Engineer: The target is a YdhG-like domain-containing protein from the Terrabacteria group: MEKYNSFEEYIKPQSQRGREMLIELRSLILEAAPNVIESMGYGSPAFDLIPNAKLNDKIMLGGFKNHVSFYPHKDTIKVFKEELIPYKVLESTIQFSYKKDIPKDLVKRMVIHRFNKVNQK

The starting nanobody, numbered sequentially along its chain, is: QVQLVESGGGLVQAGGSLRLSCAVSGRTSSIYAMGWFRQAPGKEREFVATIRWSDGTTLYADSVKGRFTISRDTAKNMVFLQMNSLKIEDTALYYCAVIDRPENGPGVFPDEYDYWGQGTQVTVSS

A model of the two together, with the target as the first chain:
Amino acid sequence: MEKYNSFEEYIKPQSQRGREMLIELRSLILEAAPNVIESMGYGSPAFDLIPNAKLNDKIMLGGFKNHVSFYPHKDTIKVFKEELIPYKVLESTIQFSYKKDIPKDLVKRMVIHRFNKVNQK
Amino acid sequence: QVQLVESGGGLVQAGGSLRLSCAVSGRTSSIYAMGWFRQAPGKEREFVATIRWSDGTTLYADSVKGRFTISRDTAKNMVFLQMNSLKIEDTALYYCAVIDRPENGPGVFPDEYDYWGQGTQVTVSS
Repeated sequence: MEKYNSFEEYIKPQSQRGREMLIELRSLILEAAPNVIESMGYGSPAFDLIPNAKLNDKIMLGGFKNHVSFYPHKDTIKVFKEELIPYKVLESTIQFSYKKDIPKDLVKRMVIHRFNKVNQK
Repeated sequence: QVQLVESGGGLVQAGGSLRLSCAVSGRTSSIYAMGWFRQAPGKEREFVATIRWSDGTTLYADSVKGRFTISRDTAKNMVFLQMNSLKIEDTALYYCAVIDRPENGPGVFPDEYDYWGQGTQVTVSS
């Protein structure tokens, strides 16, 4: 039920809005960090920031009933805290409600920040 | 109202084994998943293992794969962690946690979990 072999399999059971948002987030991640490796880490879409990435070195996505979750890492969330005020934010999670647009530039900047942090640039 | 109580921690030599237990008590609507996390001194809490309640599907952190086994007793609302081939770096306070709402994420992030135990200490000596 949570064990999917590809991004395409993962989004099939999602609502139309969930699929749209997951596809958009995937595109933004790949645009911002074209060298990441896509995987299905722990049964959810993952983007490995280095080869053989452990959990801490992955960006992940999740699809839920009324939102999608973006997991850019808690260190990156802390850096962007002020710009994240309009969104529901937990320690490691940003929740994008289906009722709001994805903040494209903010997402790309968070991905770049996390990629650089993990690769120490 | 929901309480989690871990037990089974202690001092063990490297290469040894321990079995942790965690019981959920109080009124919960449903258990969707249970997990184990750990925190070593001066480090952040990290994921160890999770088990889906409906079908027993498990996930493990890479650092414990092949050495640790998570299991559940759905009748008693208990989760267990069998820890074999223990290493000094496994020394930590081990926390049990529960998701008591529909399971929606990978189950590897602490903020997905609704209730937490107080932790049980595992100390691995050389």

Analyst: All structures and binding outcomes here are predictions from modeled interfaces, not measurements.

Engineer: What does p.Leu59Phe in the binder's CDR2 do?

Analyst: Predicted binding is improved, and this becomes the reference. Both side chains rest against target Tyr42, but an aromatic ring may fit that tyrosine better.

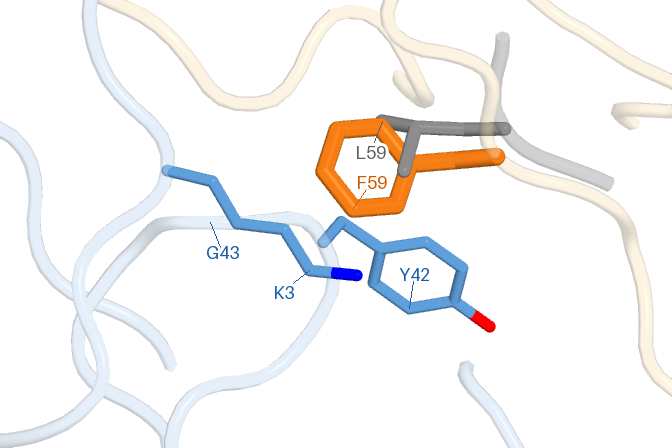
The p.Leu59Phe site, with the old side chain gray, the new one orange, and target Lys3, Tyr42 and Gly43 blue. In every panel, a dashed line is a polar contact in that particular model; the text counts only contacts that most of the models share.

Engineer: And p.Phe59Leu/p.Gly107Met?

Analyst: Predicted affinity falls, so Phe59 stays. Leucine still meets target Tyr42, while position 107 in CDR3 has no lasting contact as glycine or methionine. Binder Phe47 also loses target Leu55. Giving up the ring probably contributes, but methionine's share is unclear.

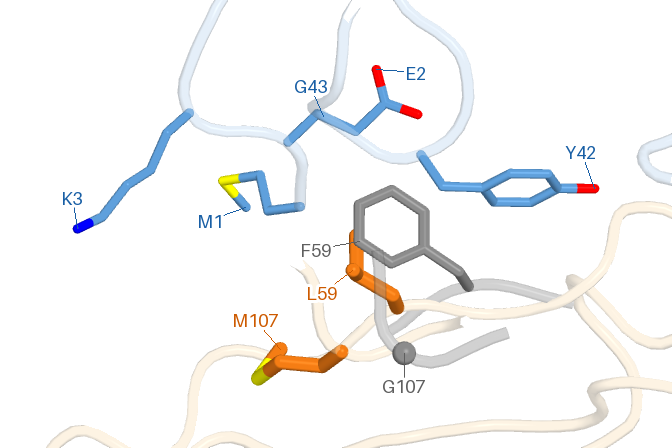
The p.Phe59Leu/p.Gly107Met sites with target Met1, Glu2, Lys3, Tyr42 and Gly43.

Engineer: What about p.Pro102Asp/p.Gly105Ser in CDR3?

Analyst: The pair is favored by the calculation and joins the reference. Gly105 only grazes target Met1, Ser44, Phe64 and Tyr71, whereas serine settles against Phe64. Position 102 has no stable partner either way. The serine contact may help, though neither mutation is tested alone.

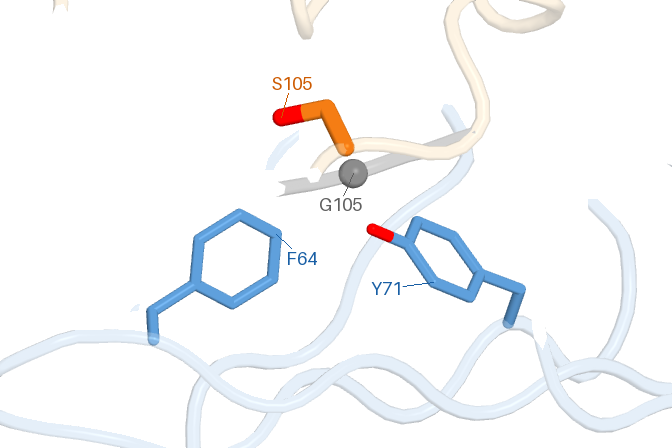
The p.Gly105Ser site with target Phe64 and Tyr71.

Engineer: How does p.Gly107Arg fare?

Analyst: It is predicted to bind more weakly, so glycine stays. Arginine gains a salt bridge to target Glu2, but binder Phe109 loses target Ser92. Binder Asp111 also loses its hydrogen bond to target Glu91's backbone and sits near that residue's like charge. These disturbances may outweigh the bridge.

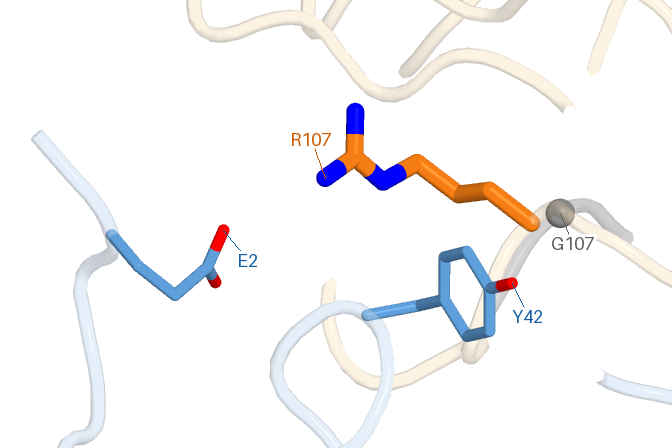
The p.Gly107Arg site with target Glu2 and Tyr42.

Engineer: What happens with p.Glu112Gln in CDR3?

Analyst: Predicted affinity rises, making this the reference. Glutamine keeps glutamate's hydrogen bond to target Tyr71 without the charge, which may suit a spot beside the binder's acidic Asp111. Binder Phe59 also gains contact with target Gly43, and binder Asn104 hydrogen-bonds to target Gly63's backbone.

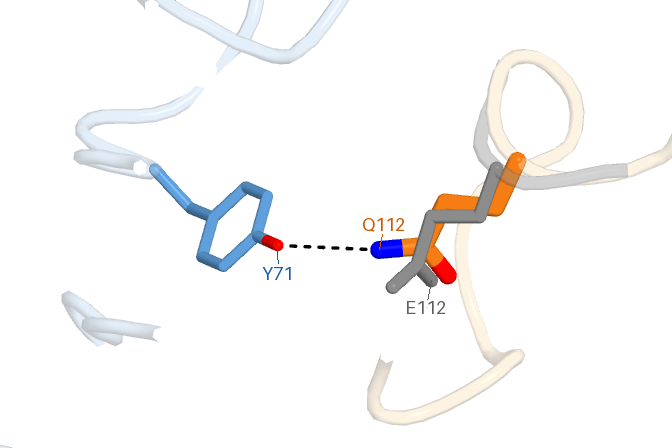
The p.Glu112Gln site with target Tyr71.

Engineer: And p.Gly107Arg on this reference?

Analyst: Predicted binding is reduced, and it is dropped. Here arginine, like glycine, finds no lasting partner. Binder Phe59 and Gln112 gain contacts with target Glu2 and Thr93, respectively, while binder Phe47 loses target Tyr42. Perhaps the loop needs glycine's backbone freedom.

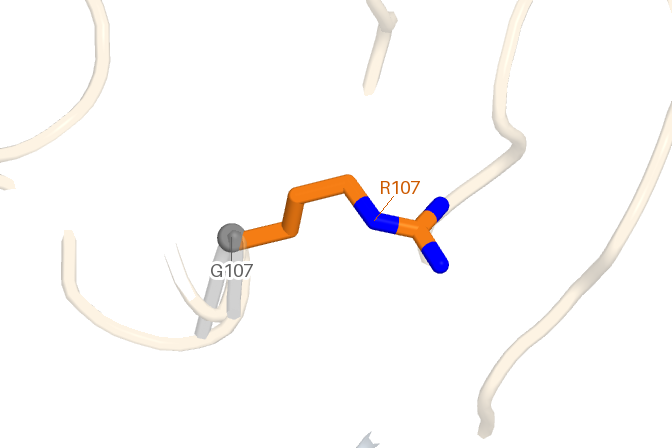
The p.Gly107Arg site, with no target residue near enough to draw.

Engineer: What about p.Tyr32His/p.Thr57Ile, in CDR1 and CDR2?

Analyst: This step is disfavored by the calculation, so the reference holds. The smaller histidine loses tyrosine's contact with target Met1, which position 57 only brushes either way. Binder Asn104 and Pro106 lose target Gly63 and Tyr71, respectively. This step cannot separate the two mutations.

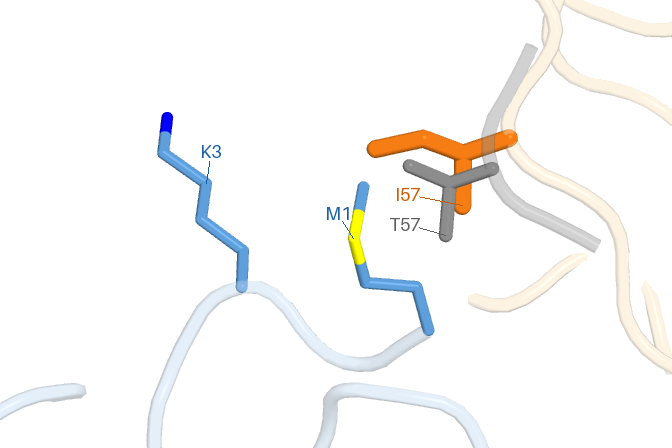
The p.Thr57Ile site with target Met1 and Lys3.

Engineer: And p.Thr57Met/p.Asp102Trp?

Analyst: Predicted affinity falls sharply, and neither is kept. Both positions previously had little or no contact. Now methionine lies against target Glu2 and Lys3, and tryptophan against target Phe64 and Lys65. Binder Asn104 trades its bond to target Gly63 for one to Tyr10, so the added bulk may displace CDR3.

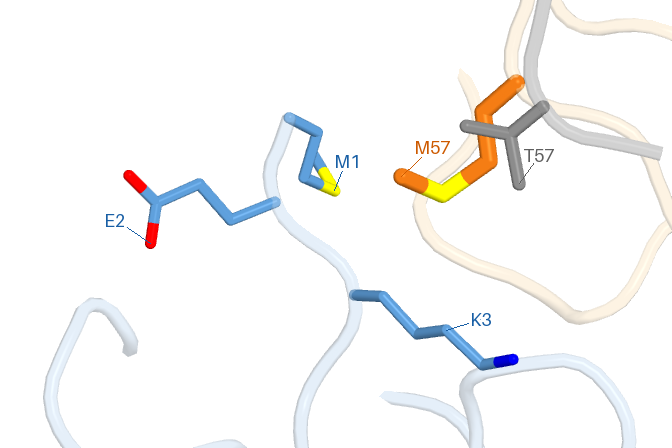
The p.Thr57Met site with target Met1, Glu2 and Lys3.

Engineer: What does p.Thr57Ile/p.Glu103Ala do?

Analyst: It is predicted to bind far more weakly and is set aside. Position 57 skims target Lys3 instead of Met1, while alanine in CDR3 retains glutamate's contact with target Phe64. Binder Asn104 shifts from target Gly63 to Tyr10, and binder Phe47 loses target Leu55. Either mutation could be responsible.

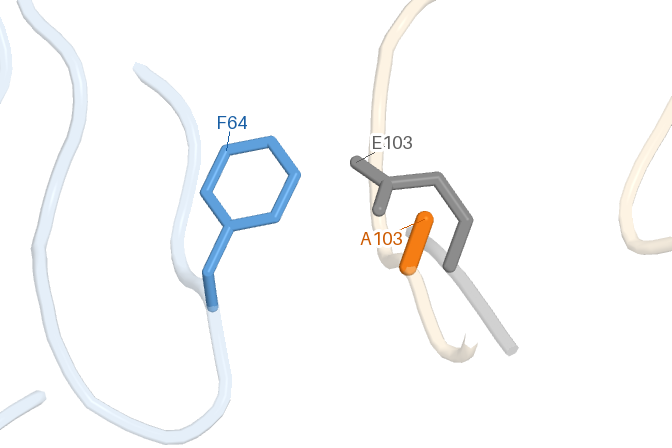
The p.Glu103Ala site in the double mutant, with target Phe64.

Engineer: How about p.Val108Ile in CDR3?

Analyst: It is predicted to destabilize the complex greatly, so valine stays. Isoleucine keeps target Tyr42 and Leu55 and also reaches Met60. However, binder Pro106 loses target Met60 and Tyr71, and binder Phe47 loses Leu55. One extra carbon seems to crowd out neighbors in a snug hydrophobic patch.

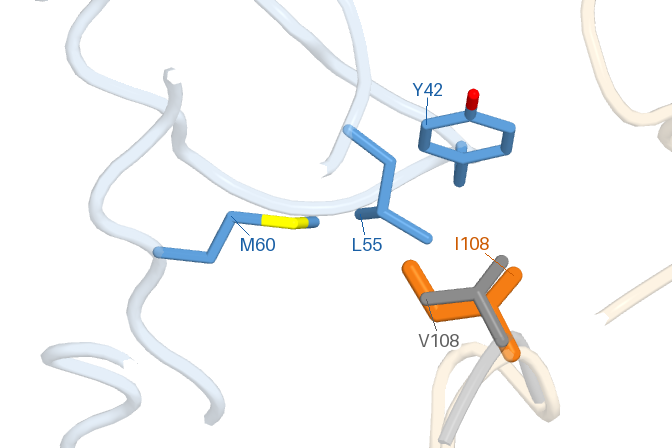
The p.Val108Ile site with target Tyr42, Leu55 and Met60.

Engineer: And p.Glu103Ala alone?

Analyst: Predicted binding is greatly reduced, so Glu103 remains. Here alanine loses target Phe64, while binder Pro106 gains target Ser44. The earlier alanine variant keeps Phe64 and still fares badly, so that lost contact cannot fully explain the preference for glutamate.

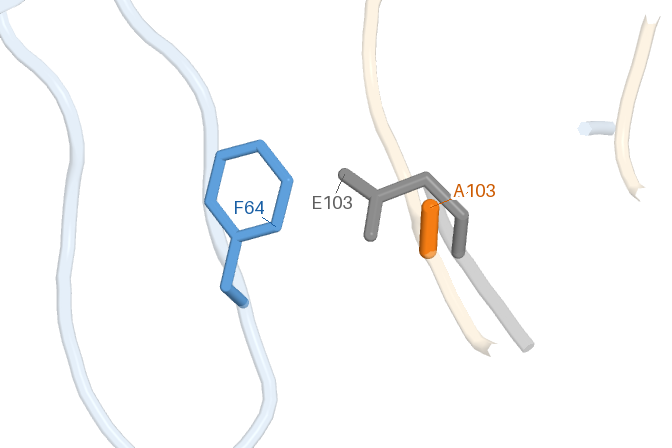
The p.Glu103Ala site with target Phe64.

Engineer: And p.Thr57Ile alone?

Analyst: The calculation disfavors it, and threonine stays. Both residues just graze target Met1, so the contacts do not explain the loss.

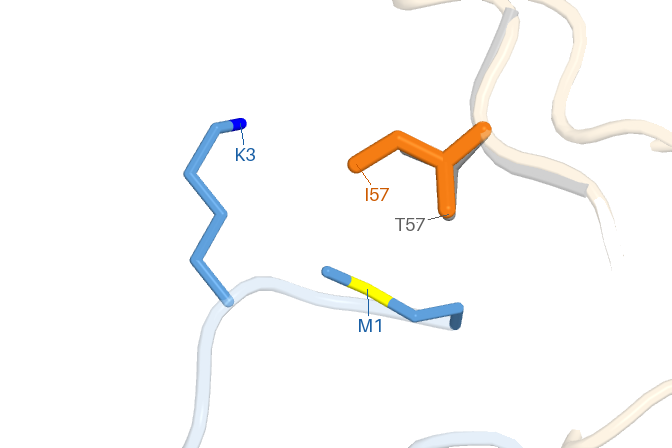
The p.Thr57Ile site with target Met1 and Lys3.

Engineer: What comes of p.Pro106Val in CDR3?

Analyst: Predicted affinity falls steeply, and the reference keeps proline. Proline sits against target Met60 and Tyr71, whereas valine moves to Tyr42 and Gly43. Binder Asn104 again exchanges target Gly63 for Tyr10. Proline's ring restricts the backbone and probably holds the loop in a fitting shape.

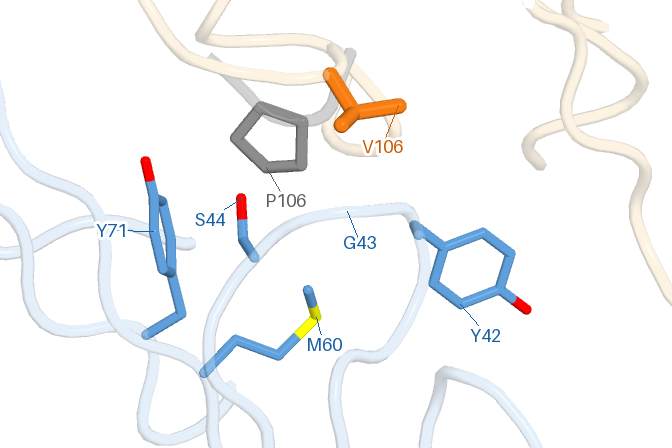
The p.Pro106Val site with target Tyr42, Gly43, Ser44, Met60 and Tyr71.

Engineer: What about p.Ser54Leu in CDR2?

Analyst: Predicted binding is essentially unchanged, and the reference stands. Neither residue consistently reaches the target, so the added hydrophobic surface apparently has nothing to cover.

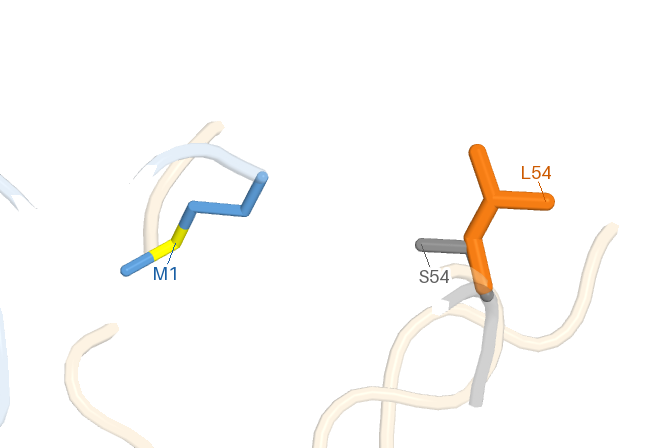
The p.Ser54Leu site with target Met1.

Engineer: And p.Asp114Asn in CDR3?

Analyst: Predicted affinity stays about level, and the mutation is not adopted. Neither side chain holds a target contact. Binder Phe47 and Phe59 lose target Tyr42 and Gly43, respectively, at no evident net cost.

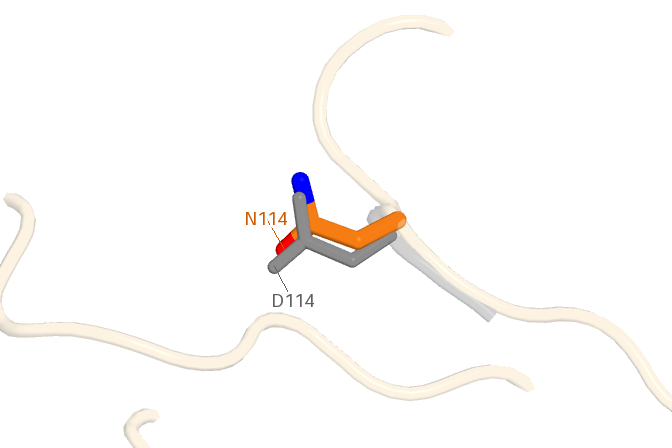
The p.Asp114Asn site, with no target residue near enough to draw.

Engineer: How does p.Asp111Tyr in CDR3 fare?

Analyst: It is strongly disfavored by the calculation and is discarded. Aspartate rests against target Leu90 and hydrogen-bonds to the backbone of Glu91, Ser92 and Thr93, plus Thr93's side chain. The tyrosine variant cannot be placed reliably, so its contacts are unknown. A bulky ring probably cannot replace a compact carboxylate in that network.

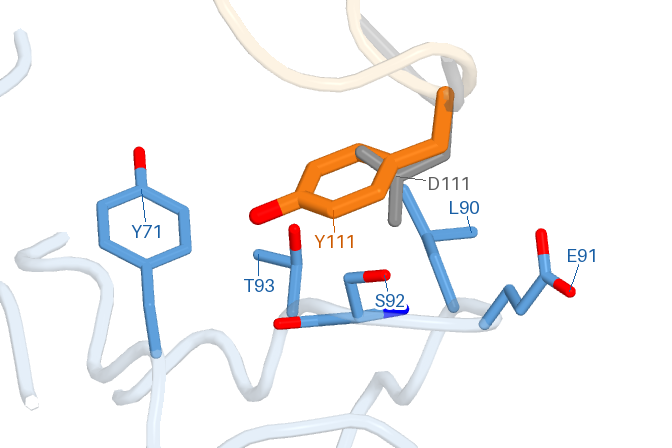
The p.Asp111Tyr variant overlaid on the earlier design's pose, with target Tyr71, Leu90, Glu91, Ser92 and Thr93.

Engineer: Which design is best overall?

Analyst: The one carrying p.Leu59Phe/p.Pro102Asp/p.Gly105Ser/p.Glu112Gln, which is predicted to bind far more tightly than the start and has a confidently modeled interface: QVQLVESGGGLVQAGGSLRLSCAVSGRTSSIYAMGWFRQAPGKEREFVATIRWSDGTTFYADSVKGRFTISRDTAKNMVFLQMNSLKIEDTALYYCAVIDRDENSPGVFPDQYDYWGQGTQVTVSS

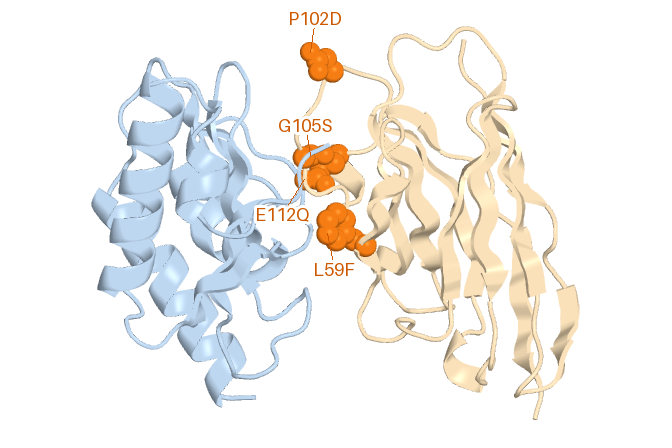
The final complex, with the target pale blue, the binder pale orange, and side chains that differ from the start as orange spheres.

Engineer: What does this target want from a binder?

Analyst: The predictions favor a closely fitted CDR3. Rigid Pro106, compact Val108 and aromatic Phe109 cover the target patch formed by Tyr42, Leu55, Met60 and Tyr71. The short carboxylate of binder Asp111 anchors the target loop from Leu90 to Thr93, and a neutral amide at 112 bonds to target Tyr71. Binder Glu103 and Ser105 meet target Phe64, although serine is only shown to help together with Asp102.

Outside CDR3, the predictions favor an aromatic ring at 59 against target Tyr42, and threonine at 57. Binder Tyr32 and Arg52 touch target Met1, framework Phe47 joins the hydrophobic patch, and framework Glu44 forms a salt bridge with target Lys74. Those roles, like Phe109's, are not isolated by any step.

The predictions argue against long side chains at 107, extra bulk at 108, and the replacements tried for Glu103, Pro106 and Asp111. A new contact appears to be worth little when it unsettles those the loop already makes.